# Shaping a minibinder against YgiN

The target was the probable quinol monooxygenase YgiN, from Actinomycetes.

Target sequence: MDLHVVAELHARPGREDRLRTALEAMIEPSLAEPGCLDYRPYADPNDPARMVVVERWHGPDALEAHFATPHFRHIAEVLDLILAEPMTLYRLVPE

Starting binder: SIISEVIELARELAKENPTQDEAFKRLKEKMEKLGASDDLKEDILLVFVKQVAAAELKTGQDDSKLRIDFNEFIKGLEELAKQY

In silico complex, binder last:
Amino acid sequence: MDLHVVAELHARPGREDRLRTALEAMIEPSLAEPGCLDYRPYADPNDPARMVVVERWHGPDALEAHFATPHFRHIAEVLDLILAEPMTLYRLVPE
Amino acid sequence: SIISEVIELARELAKENPTQDEAFKRLKEKMEKLGASDDLKEDILLVFVKQVAAAELKTGQDDSKLRIDFNEFIKGLEELAKQY
């Protein structure tokens, strides 16, 4: 059963380009994970400090594997420096 | 300069060829010891993360014992240095 996820990210003032760079760096390695079906970052046209990532995974185990990858673990440490508050992750419930 | 000293560390890492986890730890420790600004730390760590991603794609492995291409990391740092 596919798991749909939305991550919301909010950069500190002056870190907007770095947030974009961080999420761009995540695209290829995330899509290469066996459990990743889709990984699409989007920028908010009204606020350059805000981005979302729309994701799709083979299930909760695939998402947990994603959190254990080197690319995720390292980007998470960089994001601790860049983000104004912790990332919010929504796991979408099927109807 | 701080970035020149980080490049020197990267050259040492290229000779030693440690795991990406060991390299990341030493990189963070060096930048803290040198008093790197938040801006410089963020830029340097992003260069490093891109090399971790590249190594994962090359090997198909995603574990913490992965080794990066330190020569490519050095090239990325040299490009970054043009901004500083």
């Amino acid at each position: 059963m596919d798991l749909h996820v939305v991550a919301e990210l909010h950069a500190r003032p002056g870190r907007e380009d770095r947030l974009r760079t961080a999420l761009e760096a995540m695209i290829e390695p995330s899509l290469a994970e066996p459990g990743c079906l889709d990984y699409r970052p989007y920028a908010d046209p009204n606020d350059p400090a805000r981005m979302v990532v729309v994701e799709r995974w083979h299930g909760p185990d695939a998402l947990e594997a994603h959190f254990a990858t080197p690319h995720f673990r390292h980007i998470a440490e960089v994001l601790d420096l860049i983000l104004a508050e912790p990332m919010t992750l929504y796991r979408l419930v099927p109807e | 300069s701080i970035i020149s000293e980080v490049i020197e560390l990267a050259r040492e890492l290229a000779k030693e060829n440690p795991t990406q986890d060991e390299a990341f730890k030493r990189l963070k420790e060096k930048m803290e010891k040198l008093g790197a600004s938040d801006d410089l730390k963020e830029d340097i760590l992003l260069v490093f993360v891109k090399q971790v991603a590249a190594a994962e794609l090359k090997t198909g492995q995603d574990d913490s014992k992965l080794r990066i291409d330190f020569n490519e990391f050095i090239k990325g740092l040299e490009e970054l240095a043009k901004q500083y």

Every structure and outcome here came from computational prediction, with nothing measured at the bench.

## 1. L46Q+S64Y

Our first mutant, L46Q+S64Y, ranked far below the starting design, which remained the parent. On binder helix 3, L46 had rested against the target's R18, A22 and V78. Glutamine touched T21, A22 and V78 and hydrogen-bonded to the R18 backbone. Burying a polar amide there was probably costly, though the binder's loop change at 64, without lasting contact before or after, was not tested separately.

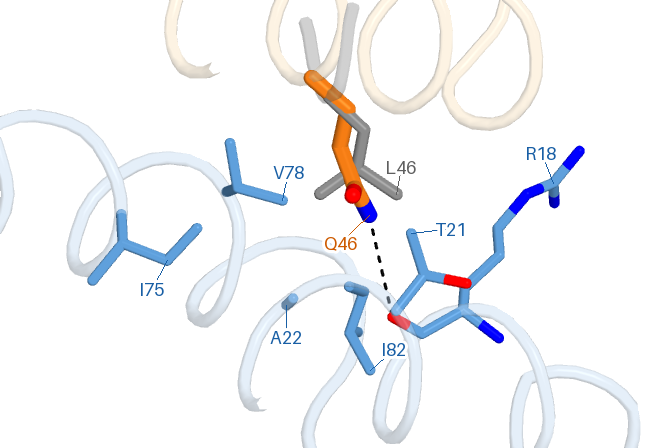
L46Q, with the old side chain gray, the new one orange, and target residues including R18, A22 and V78 blue. Each close-up shows one of several predicted models, with close polar atoms joined by dashes; the text goes by what most predictions agree on, which may be fewer bonds.

## 2. V52I+E56V

With V52I+E56V, the modelled interface improved, giving us a new parent. Along helix 3, position 52 lost its contacts with the target's P70 and H74, while position 56 traded hydrogen bonds to H71 for packing against E28 and P29. The binder's F24 also reached target V78, and binder D21 replaced Q20 in hydrogen-bonding to H74. With so much rearranged, neither change could take the credit alone.

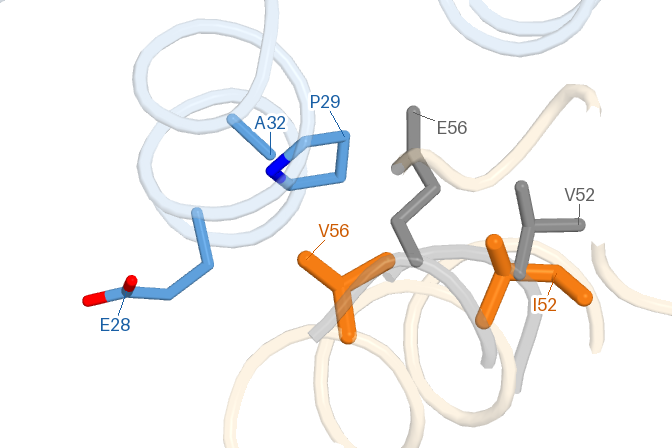
E56V and V52I near target E28, P29 and A32, with the old binder laid onto the new pose.

## 3. D21M+E42K+K50L+D63G

D21M+E42K+K50L+D63G ranked much lower, and the mutant could not be placed reliably on the target. In the parent, binder D21 had paired with target R73, E42 with R15 and R18, K50 with T21, and D63 with H71. A lysine facing two arginines suggested charge repulsion, but any of these changes might have contributed.

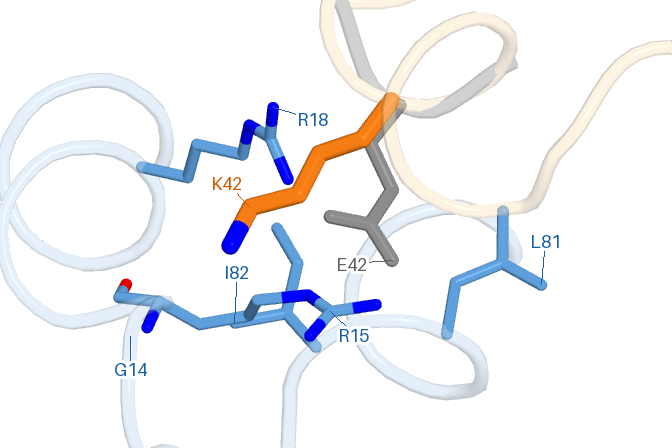
E42K laid onto the parent's pose, near target R15, R18, L81 and I82.

## 4. E42I

E42I improved the modelled interface greatly and was carried forward. This helix 3 glutamate had formed salt bridges with the target's R15 and R18 while also lying against L81 and I82. Isoleucine gave up the bridges and kept the same neighbors. Why would that help? Arginine has a hydrocarbon stem, and those stems, together with L81 and I82, plausibly made a pocket better suited to a nonpolar side chain.

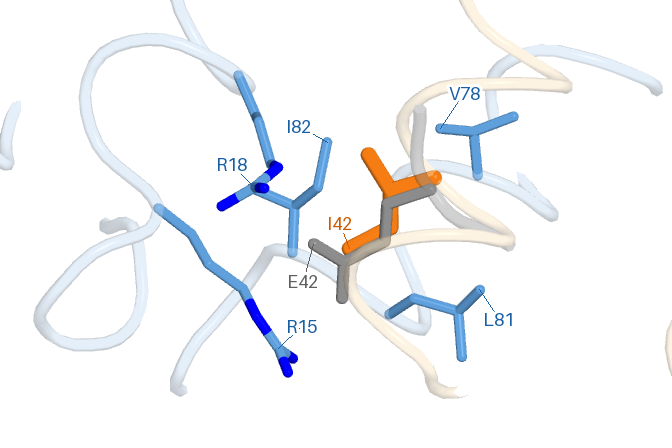
E42I among target R15, R18, L81 and I82.

## 5. L57V+D62L

L57V+D62L left the ranking essentially unchanged, so the parent stayed. On helix 3, V57 kept leucine's contact with target E28 and added P29. In the binder's loop, D62 had only grazed target A32, whereas leucine settled against E33. Losses elsewhere, including binder A53 against target A25, may have offset these additions.

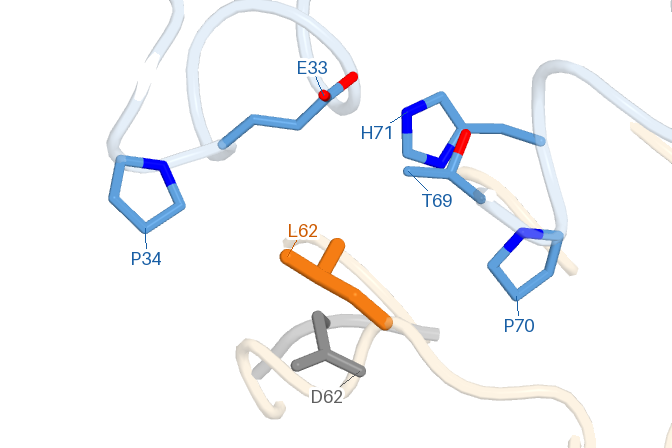
D62L near target E33, P34 and H71, with the old binder laid onto the new pose.

## 6. F24Y+K41Y+V49L+A53S

The modelled interface deteriorated with F24Y+K41Y+V49L+A53S. On helix 2, F24 had covered the target's H74, E77 and V78; tyrosine hydrogen-bonded to E77 and the H74 backbone but lost V78. On helix 3, Y41 pressed against target L81, L49 added H74, and S53 kept alanine's neighbors. Binder D21 also lost its salt bridge to R73. The new polar contacts apparently did not repay the losses, though no single cause was isolated.

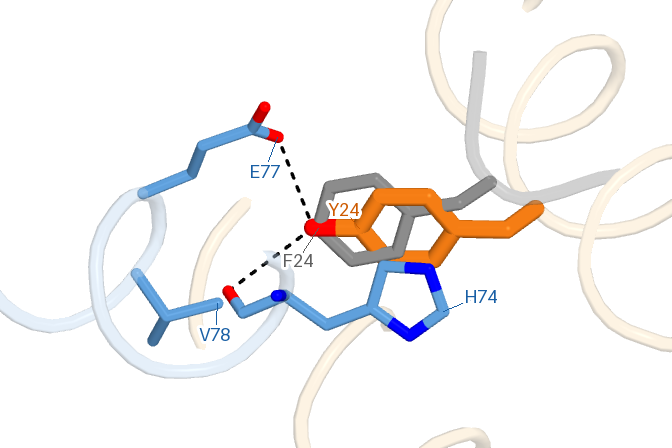
F24Y beside target H74, E77 and V78.

## 7. F24I+L46Y

F24I+L46Y fell far below the parent. The binder's smaller I24 retained only target H74, while the bulkier Y46 left R18 and V78 and reached A25. Notice what happened to the target's V78: binder positions 24, 45 and 46 all lost touch with it. Breaking up that hydrophobic cluster was a likely explanation.

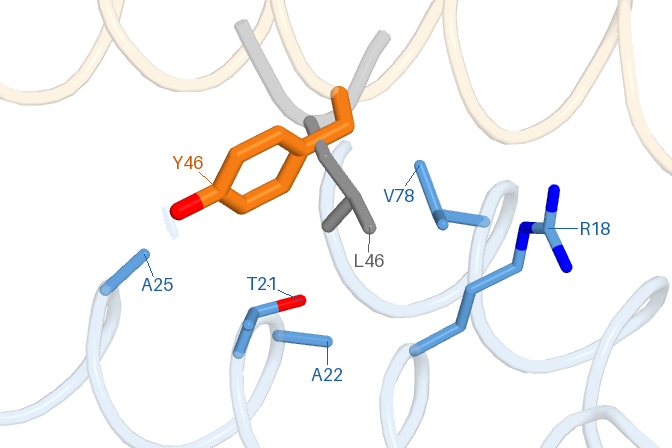
L46Y with target R18, T21, A22, A25 and V78.

## 8. Q20A

Q20A ranked level with the parent and was not kept. This helix 2 glutamine had only skimmed the target's P70 and H74, and alanine still brushed H74. Some packing shifted elsewhere, but the amide seemed dispensable.

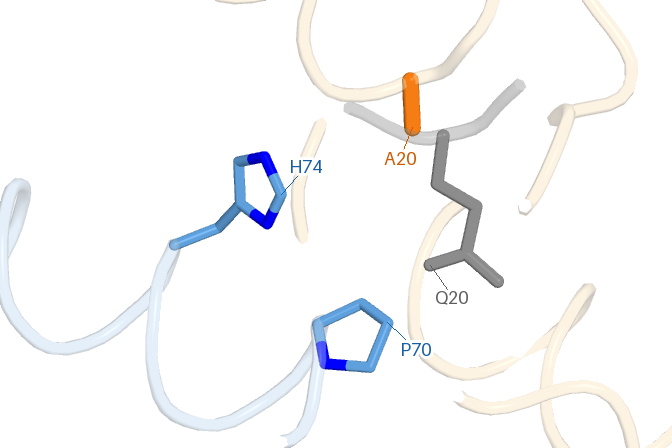
Q20A near target P70 and H74.

## 9. L13M+Q20A+I52V+D62L

L13M+Q20A+I52V+D62L ranked higher and became the parent. Back at binder position 52, valine met the target's P70 and H71, where isoleucine had made no lasting contact. In the binder's loop, L62 reached target E33 and L66 reached P70. Binder M13, on helix 1, stayed off the interface, and A20 remained marginal. Closer packing around P70 and H71 may have supplied the gain, but the result belonged to the whole combination.

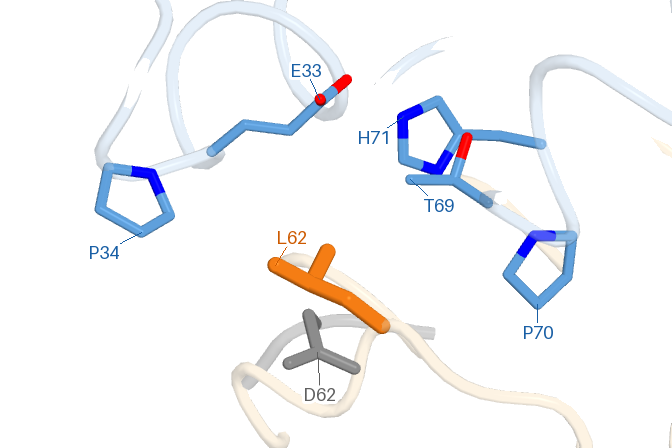
D62L near target E33, P70 and H71, with the old binder superimposed on the new pose.

## 10. A10G+D38E+L57V+L62T

A10G+D38E+L57V+L62T made no appreciable difference. On helix 3, E38 turned a glancing contact into salt bridges with the target's R12 and R15, and V57 added P29. Binder T62 barely reached E33, which leucine had leaned on, and position 10 stayed out of contact. Extra salt bridges were not enough to displace the parent.

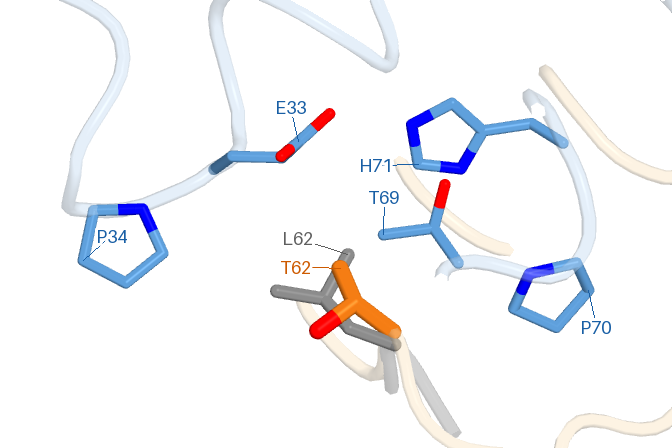
L62T beside target E33, T69, P70 and H71.

## 11. F24S+D43Y+V52D+A53W

With F24S+D43Y+V52D+A53W, the modelled interface deteriorated sharply. Serine at binder position 24 lost the target's E77 and V78. On helix 3, Y43 replaced a salt bridge to target R18 with a hydrogen bond and packing, D52 left P70 for H74, and W53 put a large ring against P29, where alanine had sat. Lost packing, lost charge pairing and crowding were all plausible causes.

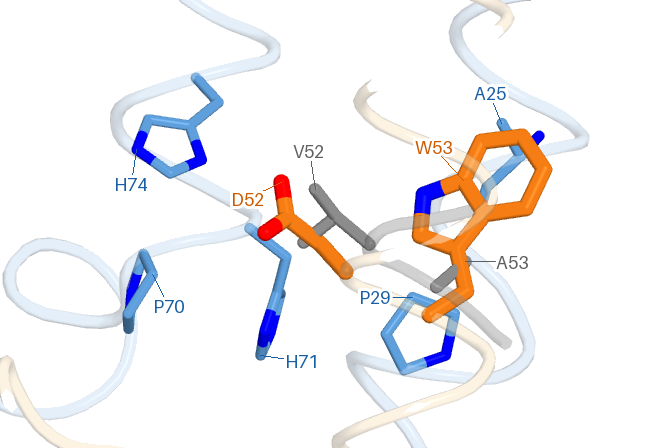
V52D and A53W near target P29, P70, H71 and H74.

## 12. A20E+I42E+L46I+V52E

A20E+I42E+L46I+V52E ranked far lower. The binder's E20 and E52 both hydrogen-bonded to target H74, E42 recovered its salt bridges to R15 and R18, and I46 lost leucine's contact with A22. Since we had already seen isoleucine far outrank glutamate at 42, that reversal was the leading suspect, although it did not come alone.

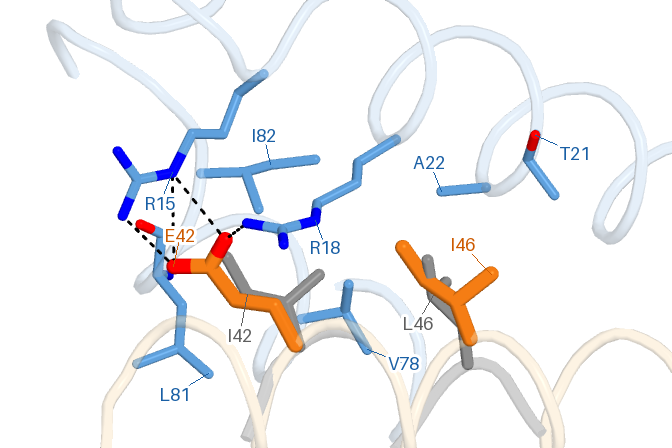
I42E and L46I among target R15, R18, A22, V78 and L81.

## 13. I42Q

I42Q alone sent the ranking steeply down. Glutamine kept isoleucine's target neighbors and added hydrogen bonds to R15, R18 and the L81 backbone, while binder F24 slipped off V78. So even an uncharged polar residue fared poorly here, supporting the inference that this pocket preferred hydrocarbon.

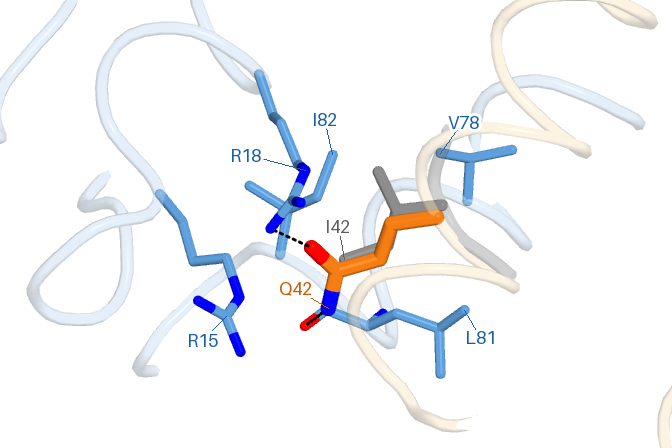
I42Q surrounded by target R15, R18, L81 and I82.

## 14. V49L+L62F

The modelled interface held steady with V49L+L62F, and the parent was retained. On helix 3, L49 kept target I75 and exchanged H74 for A25 and H71. In the loop, F62 spread beyond target E33 to A32 and P34. Both sites seemed to accommodate larger nonpolar side chains without a net benefit.

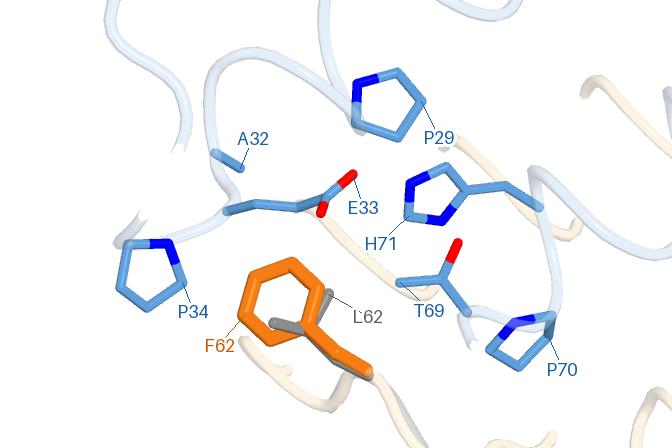
L62F beside target A32, E33 and P34.

## 15. D39Y+V56I

D39Y+V56I ranked much lower than the parent, and the binder shifted on the target. Early in helix 3, D39 had formed salt bridges with target R15 and R18; tyrosine found no stable partner. Further along, I56 left target P29 and H71 for Y90. The aspartate may have helped fix the pose, though the added bulk at 56 could also have disturbed it.

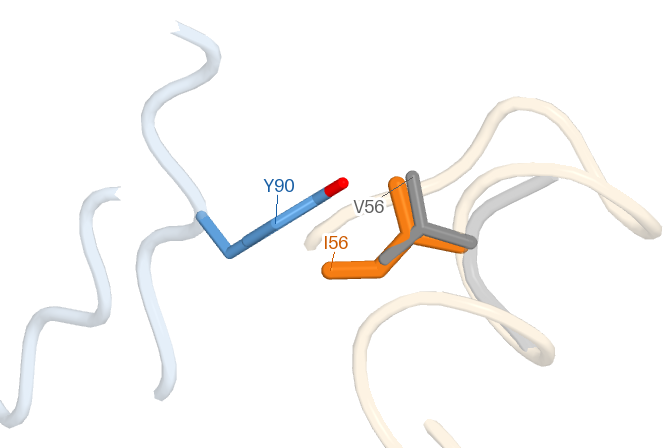
V56I and target Y90, with the old binder laid onto the new pose.

## 16. A10L+V52E+L62T+S64A

A10L+V52E+L62T+S64A came out about even and was not carried forward. Binder E52 left target P70, kept H71 and hydrogen-bonded to H74, while T62 touched A32 and H71 as well as E33. Binder positions 10 and 64 made little or no contact either way. Glutamate was thus tolerated at 52 in this company, suggesting it was not the main problem in mutant 12.

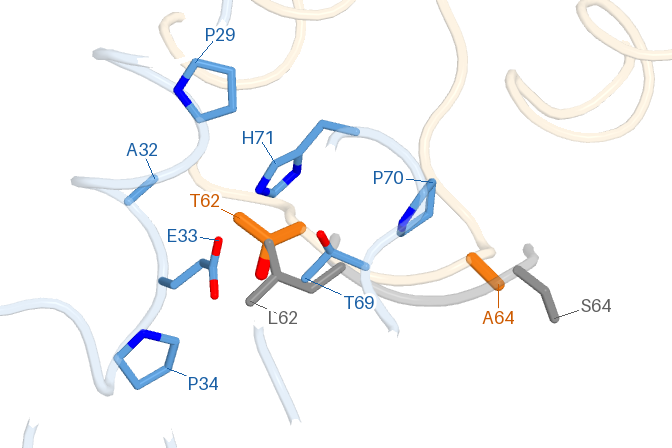
L62T and S64A near target A32, E33, P70 and H71.

## 17. V56E

V56E scarcely moved the ranking, and the parent stood. Valine had lain against the target's P29 and H71; glutamate packed against P70 and H71 and hydrogen-bonded to the histidine's side chain and backbone. Either arrangement apparently served, which cautioned against crediting E56V alone for mutant 2.

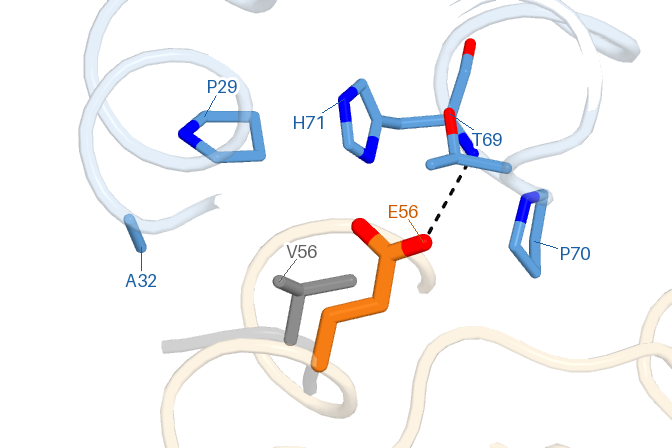
V56E near target P29, P70 and H71.

## The design and its lessons

The best design was mutant 9, which ranked far above the start. It carried L13M+Q20A+E42I+E56V+D62L, with position 52 back at valine.

Final binder: SIISEVIELAREMAKENPTADEAFKRLKEKMEKLGASDDLKIDILLVFVKQVAAAVLKTGQLDSKLRIDFNEFIKGLEELAKQY

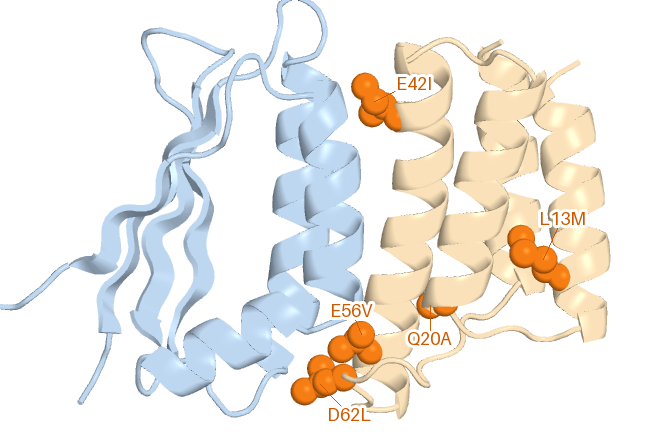
The final complex, with the target pale blue, the binder pale orange, and side chains that differ from the start as orange spheres.

So what did this target want? The predictions favored a nonpolar face on binder helix 3, supported by helix 2. The clearest case was isoleucine at 42, against the target's R15, R18, L81 and I82. Beside it, binder F24, L45 and L46 enclosed target V78. Every mutant altering F24 or L46 ranked lower, though always with other changes present.

Around that core, the favored design kept complementary charges: binder D39 with target R15 and R18, D43 with R18, D21 with R73, and K28 with E77. Binder positions 49, 52, 56, 57 and 62 held valine or leucine but seemed more forgiving, with 52 and 56 even accepting glutamate.

Above all, the predictions argued against polar residues at 42, however attractive their hydrogen bonds looked. More tentatively, they disfavored shrinking F24, putting a polar or bulky residue at 46, and removing the aspartates that faced the target's arginines.